The target is the nucleotide exchange factor GrpE from Actinomycetes.

Target sequence: MDRVSPDAESDAGPESATIAQVAETVEDLARVIARQAQTLDRLVESDRSRERLAAAGADLPLLVDLFALYTDATLCAESADDADRAAFAAIAAGLDRVISGRRGVLVVPSPGATFDARTMEAVDVVDTGDVADTGDVAEDRTVARLVRPGLQVGDRSVRAAAVIVRRHRHR

Starting minibinder: MSPAFRRQILQFAVRFDATADLIQRMRDEIAARGGGSPDDIADDRSLASNQQALRDTAVQLRSIAAS

The predicted pose of the binder on its target:
Amino acid sequence: MDRVSPDAESDAGPESATIAQVAETVEDLARVIARQAQTLDRLVESDRSRERLAAAGADLPLLVDLFALYTDATLCAESADDADRAAFAAIAAGLDRVISGRRGVLVVPSPGATFDARTMEAVDVVDTGDVADTGDVAEDRTVARLVRPGLQVGDRSVRAAAVIVRRHRHR
Amino acid sequence: MSPAFRRQILQFAVRFDATADLIQRMRDEIAARGGGSPDDIADDRSLASNQQALRDTAVQLRSIAAS
Repeated sequence: MDRVSPDAESDAGPESATIAQVAETVEDLARVIARQAQTLDRLVESDRSRERLAAAGADLPLLVDLFALYTDATLCAESADDADRAAFAAIAAGLDRVISGRRGVLVVPSPGATFDARTMEAVDVVDTGDVADTGDVAEDRTVARLVRPGLQVGDRSVRAAAVIVRRHRHR
Repeated sequence: MSPAFRRQILQFAVRFDATADLIQRMRDEIAARGGGSPDDIADDRSLASNQQALRDTAVQLRSIAAS
């Protein structure tokens, strides 16, 4: 009652060369697939970047409307009696939060900030007062006072802030 | 409360509601184009939150003006 078992072959001859050719082809396909995946990743990122720019533009009418409300509320607060000022300030604060949440940037430079012509417009110039013989021109072209806020969306100044700039008086 | 202050507050309430109506049109546009992408869903929720805040503020301002 003899059974003939098939021999198992671990063979380096012609069949091993064919297996090596298949393995090489599979590695080449893997490299192609990896390059295609990298290309797709770059295309997906480029498309997301374009979508972010389009979304910012779609928000622009809303942001301009909210900004007009914010500007009016801040001007009302500046001219209001003490009793009414808090109400207008609260309105402006709420609008600031909504604008900021929609990726709008309010341009509200503090006194002493460097003047930036990209986001600010000088509507008046004041002297630095008595510059106690320092001759220090470092304060030249700094913000003395904010007159109206500005709005920036992305890298664009949609509305320049109106500021009074400080100028060092020359002899 | 002075009559001038009451008028200013009521004007802000009207303008807040007008801005909330603008937001509703933006939300309607998202819905009209399907609105199912993750970005569209997130944008609609953000707009809804902003719209509700404007509506709630307008109600508050009218309540102040009526007092």

All structures and outcomes here are computational predictions, assessed at the binding interface rather than measured.

The first candidate, Phe16Trp in the binder's first helix, was predicted to bind more weakly than the starting design. Phenylalanine had rested against the target's Leu69, Ile91 and Leu95. Tryptophan kept the leucines but traded Ile91 for Val26, and the binder shifted, pulling its Thr19 off the target's Leu66. The larger ring may not have fitted without displacing the helix.

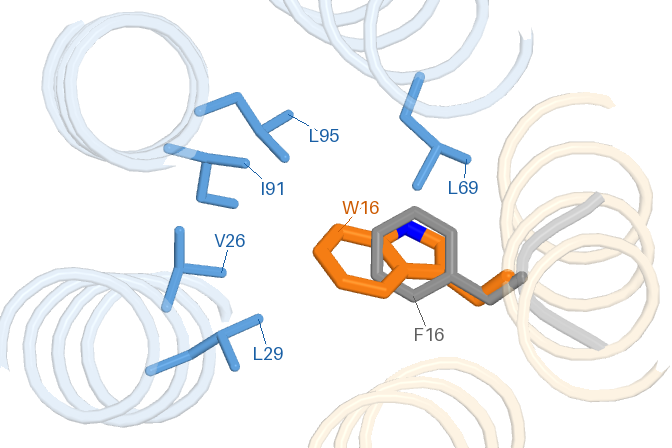
Phe16Trp near the target's Val26, Leu69, Ile91 and Leu95, with the old binder overlaid on the new pose, the old side chain gray, the new one orange and target residues blue. Only one of the repeated predictions is pictured each time, with dashes for its possible hydrogen bonds; the discussion ignores those that don't recur across predictions.

Leu22Met, further along that helix, was expected to enhance affinity. Methionine preserved leucine's contacts with the target's Leu62 and Asp65 and also reached Pro61. Its longer, flexible side chain probably covered more of this nonpolar patch. This candidate became the running best.

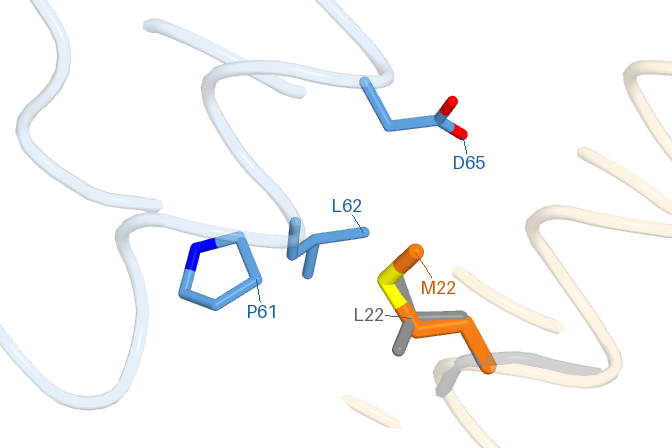
Leu22Met beside the target's Pro61, Leu62 and Asp65.

Near the start of the first helix, Phe5Met was expected to reduce affinity sharply. The ring had lain against the target's Asp84, Ala87 and Phe88. Methionine lost Ala87, the pose moved, and the binder's Phe12 came away from the target's Ile91. A flat aromatic face may have steadied this end better than a flexible chain.

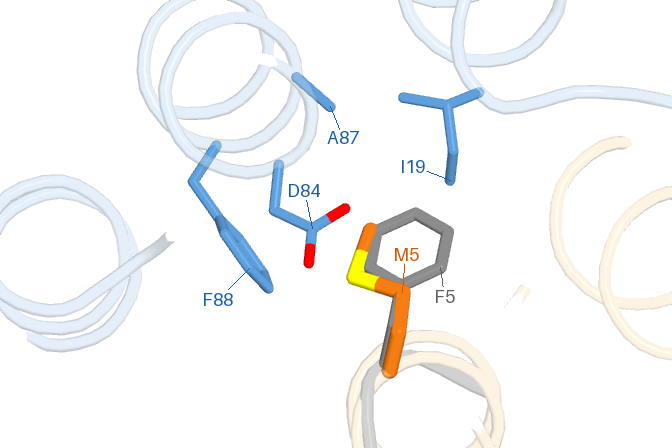
Phe5Met with the target's Asp84, Ala87 and Phe88, the old binder overlaid on the new pose.

The Met26Arg candidate was predicted to bind far more weakly. Methionine, late in the first helix, had made a hydrophobic contact with the target's Leu62. Arginine yielded no reliable pose, so its contacts were unknown, though a charge would plausibly be a poor partner for leucine.

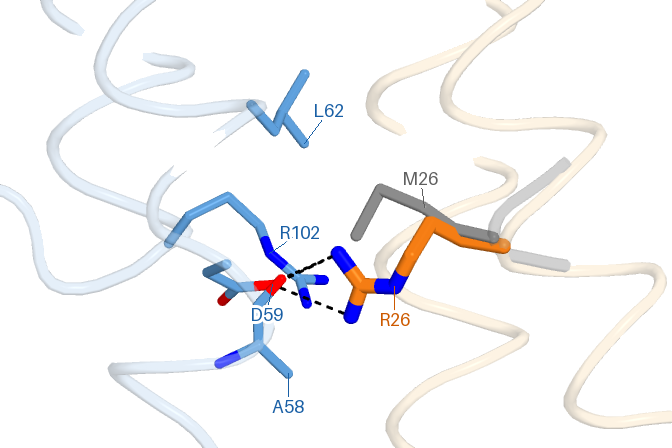
Met26Arg near the target's Ala58, Asp59, Leu62 and Arg102.

With Arg15Lys, in the middle of the first helix, the design was expected to be a much weaker binder. Like arginine, lysine touched the target's Leu69 and formed a salt bridge with Asp72, but the binder's Phe12 lost Leu69. Arginine's broad tip may have supported the nearby packing, although the contacts hardly explained so large a drop.

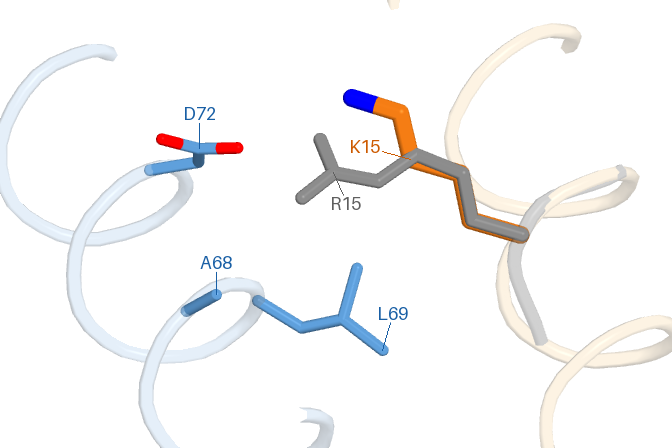
Arg15Lys beside the target's Ala68, Leu69 and Asp72.

Met26Gln was expected to reduce affinity greatly. Glutamine is uncharged and close to methionine in size, yet it too left the pose uncertain. Taken with the arginine result, this suggested that the spot beside the target's Leu62 disfavored polar groups, charged or not.

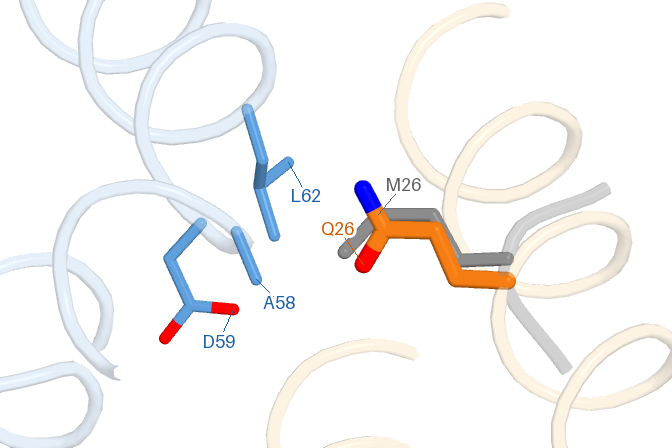
Met26Gln near the target's Ala58, Asp59 and Leu62.

In the binder's second helix, Ser46Ala gave a candidate predicted to bind much more weakly. Serine had formed a hydrogen bond with the target's Arg102, whereas alanine, lacking a hydroxyl, made no consistent contact. That small polar link probably helped hold the helix in place.

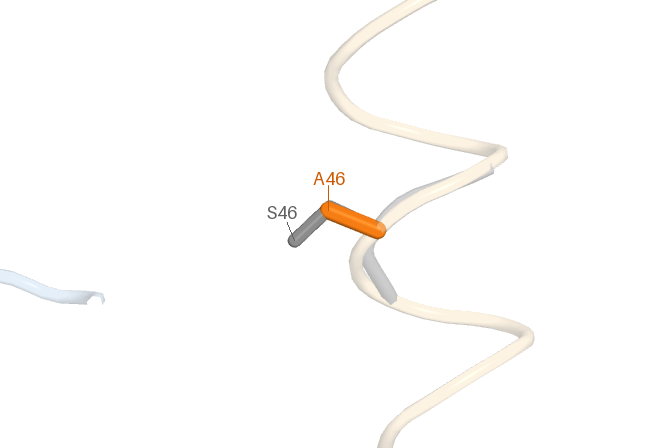
Ser46Ala, with the old binder overlaid on the new pose and no target residue near enough to draw.

Back in the first helix, Ile23Met was expected to make a far weaker binder. Both side chains met the target's Leu62, but the binder's Phe5 lost the target's Ala87, and its Thr19 lost a hydrogen bond to the target's Asp65. Compact, branched isoleucine perhaps seated the helix more precisely.

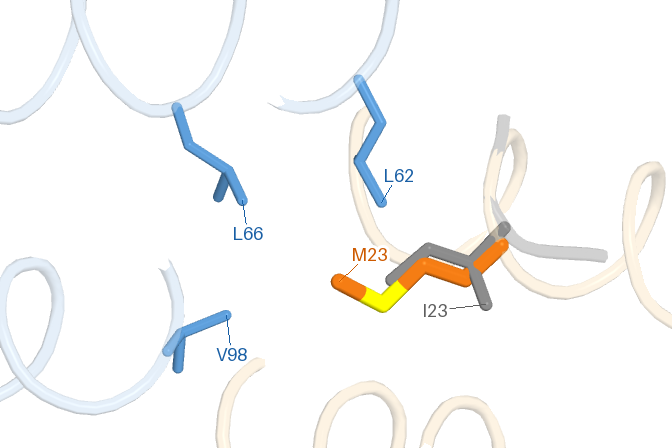
Ile23Met with the target's Leu62, Leu66 and Val98.

Ser2Asn, in the binder's opening loop, was expected to reduce affinity. Serine had only grazed the target's Asp84, and asparagine found no lasting partner, while the binder's Met26 gained a contact with the target's Asp59. These small changes offered no clear explanation.

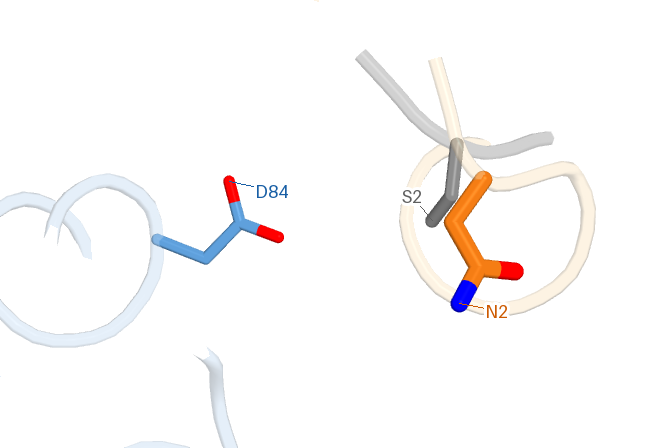
Ser2Asn near the target's Asp84.

The candidate carrying Asn50Gln in the second helix was predicted to bind far more weakly. Asparagine had sat against the target's Val98, and glutamine touched both Val98 and Arg102. The extra contact brought no benefit, possibly because the longer side chain crowded the arginine without offering an opposite charge.

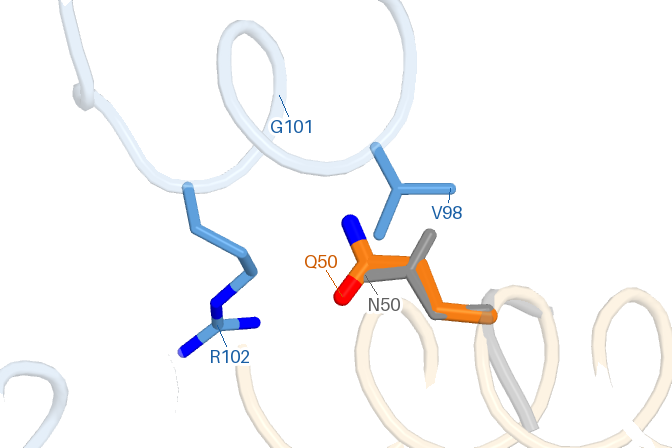
Asn50Gln beside the target's Val98, Gly101 and Arg102.

Leu61Ile, toward the end of the second helix, was expected to reduce affinity substantially. Leucine had nestled against the target's Ile91, which isoleucine only brushed. The two are isomers, but isoleucine branches nearer the backbone, which likely put its bulk in the wrong place.

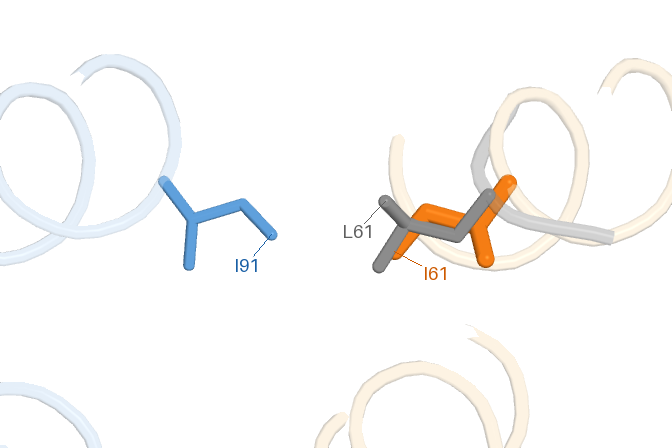
Leu61Ile next to the target's Ile91.

The Asn50Asp candidate was expected to be a stronger binder. Aspartate kept the contact with the target's Val98 and added a salt bridge to Arg102. Unlike glutamine, it supplied a complementary charge at asparagine's length, a likely source of the gain.

Contacts also changed elsewhere. The binder's Ile9, Thr19 and Asp39 gained links to the target's Phe88, Leu69 and Arg52, respectively. Its Phe5 let go of the target's Asp84 and Ala87, and its Gln8 left Phe88. This became the running best, carrying Leu22Met forward as well.

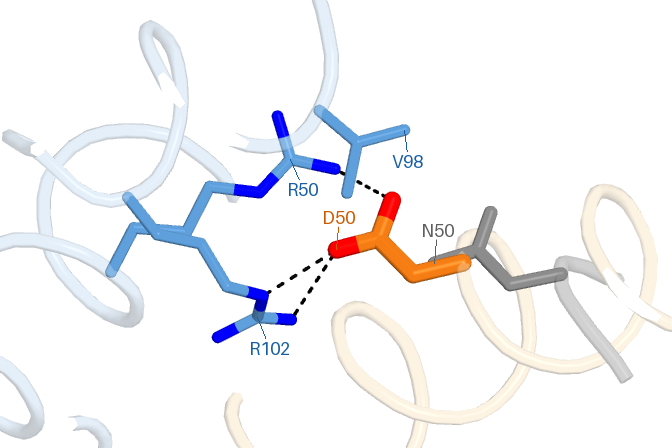
Asn50Asp with the target's Arg50, Val98 and Arg102.

Phe16His was predicted to bind about as tightly as the running best and was not kept. Histidine retained the target's Leu69 but gave up Ile91 and Leu95, and the binder's second helix lost hydrogen bonds to the target's Ser49 and Arg52. Alongside the tryptophan result, this suggested that avoiding excess bulk here mattered more than keeping every hydrophobic contact.

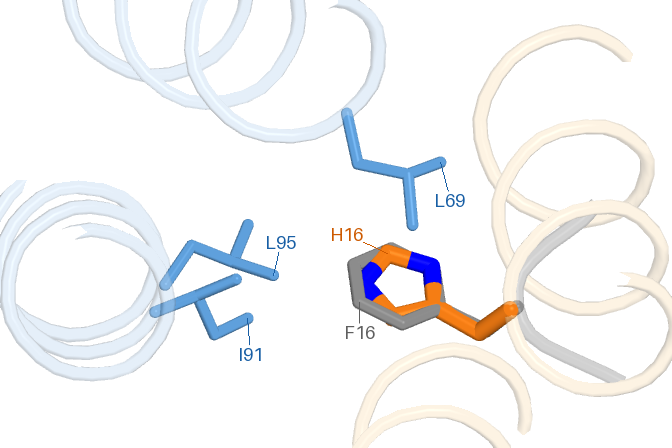
Phe16His beside the target's Leu69, Ile91 and Leu95.

Met26Trp was expected to produce a much weaker binder. Tryptophan met the target's Ala58 in place of Leu62, and the pose shifted, costing the binder's Thr19 its contact with the target's Leu69 and loosening the hold on Arg52. Considering all the variants here, the position seemed to need a side chain both nonpolar and slender.

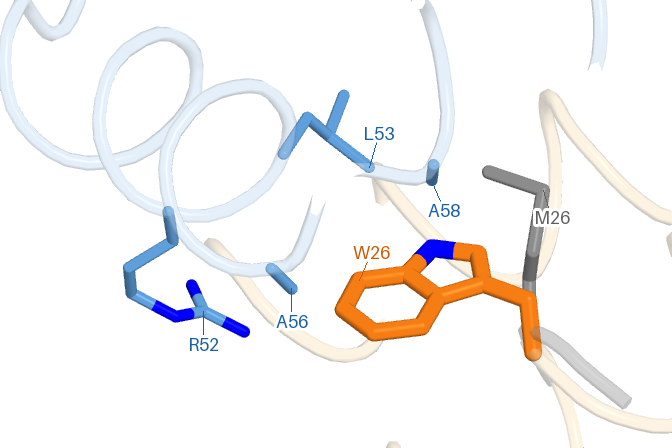
Met26Trp near the target's Arg52, Leu53, Ala56 and Ala58, the old binder overlaid on the new pose.

At the start of the second helix, Asp39Trp was expected to leave affinity essentially unchanged and was set aside. Aspartate had engaged the target's Arg52 through a salt bridge and a backbone hydrogen bond, whereas tryptophan simply lay against it. The binder's Asp43 lost its bonds to the target's Ser49 and Arg52 but paired with Arg102, which may have compensated.

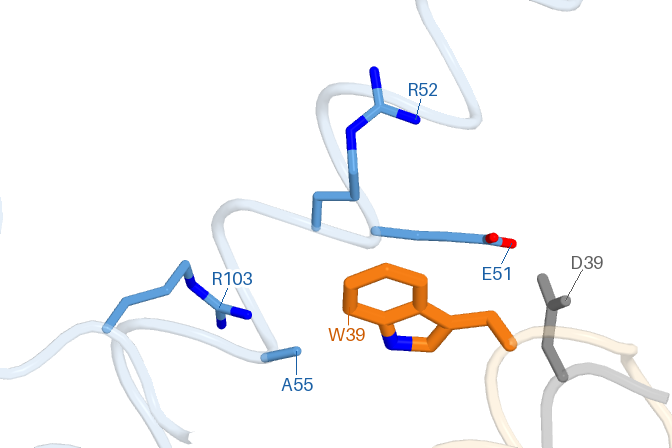
Asp39Trp with the target's Glu51, Arg52, Ala55 and Arg103.

The Leu47Val candidate, also altered in the second helix, was predicted to bind more weakly. Leucine had skimmed the target's Arg102, and valine lightly touched both Arg102 and Leu53. Several first-helix contacts gained or lost with Asn50Asp reverted, and the binder's Asp43 lost a backbone hydrogen bond to the target's Ser49. Valine's poorer suitability for helices may have contributed.

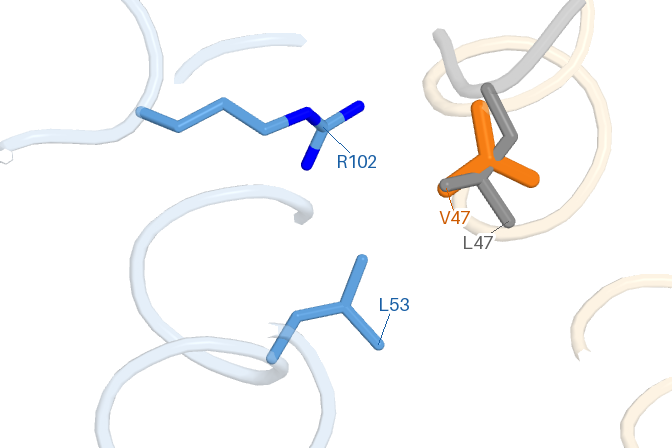
Leu47Val near the target's Leu53 and Arg102.

The best design overall combined Leu22Met and Asn50Asp. It was predicted to bind far more tightly than the starting design, with a confidently modelled interface.

Final minibinder: MSPAFRRQILQFAVRFDATADMIQRMRDEIAARGGGSPDDIADDRSLASDQQALRDTAVQLRSIAAS

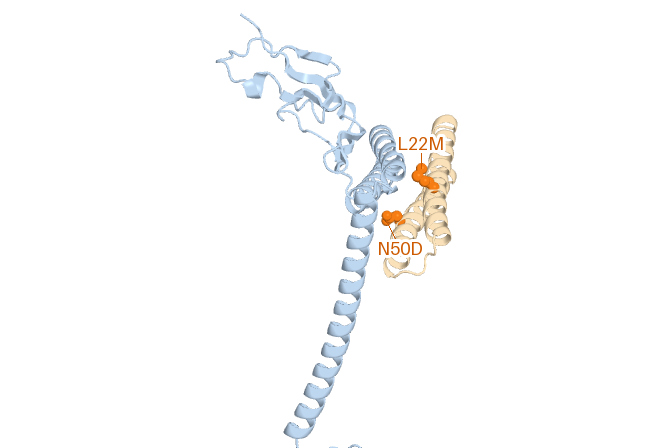
The final complex, with the target pale blue, the binder pale orange and the substituted side chains as orange spheres.

Against GrpE, the predictions favor closely fitted nonpolar side chains along the target's helices. On the binder, that means phenylalanine at position 5 against the target's Phe88, and a ring smaller than tryptophan at 16 beside its Leu69. Around the target's Leu62, they favor binder methionines at 22 and 26 with isoleucine between them at 23, and against its Ile91, leucine at 61. The binder's Phe12 also contributes extensive packing but was never varied.

The favored polar anchors are the binder's Arg15, paired with the target's Asp72, and its Ser46 and Asp50, both engaging the target's Arg102. Binder position 39 appears more forgiving. The predictions argue against tryptophan at 16 or 26, polar groups at 26, glutamine at 50 and removal of the hydroxyl at 46. Even conservative substitutions call for care, since Arg15Lys, Ile23Met and Leu61Ile each carried a large predicted cost in affinity.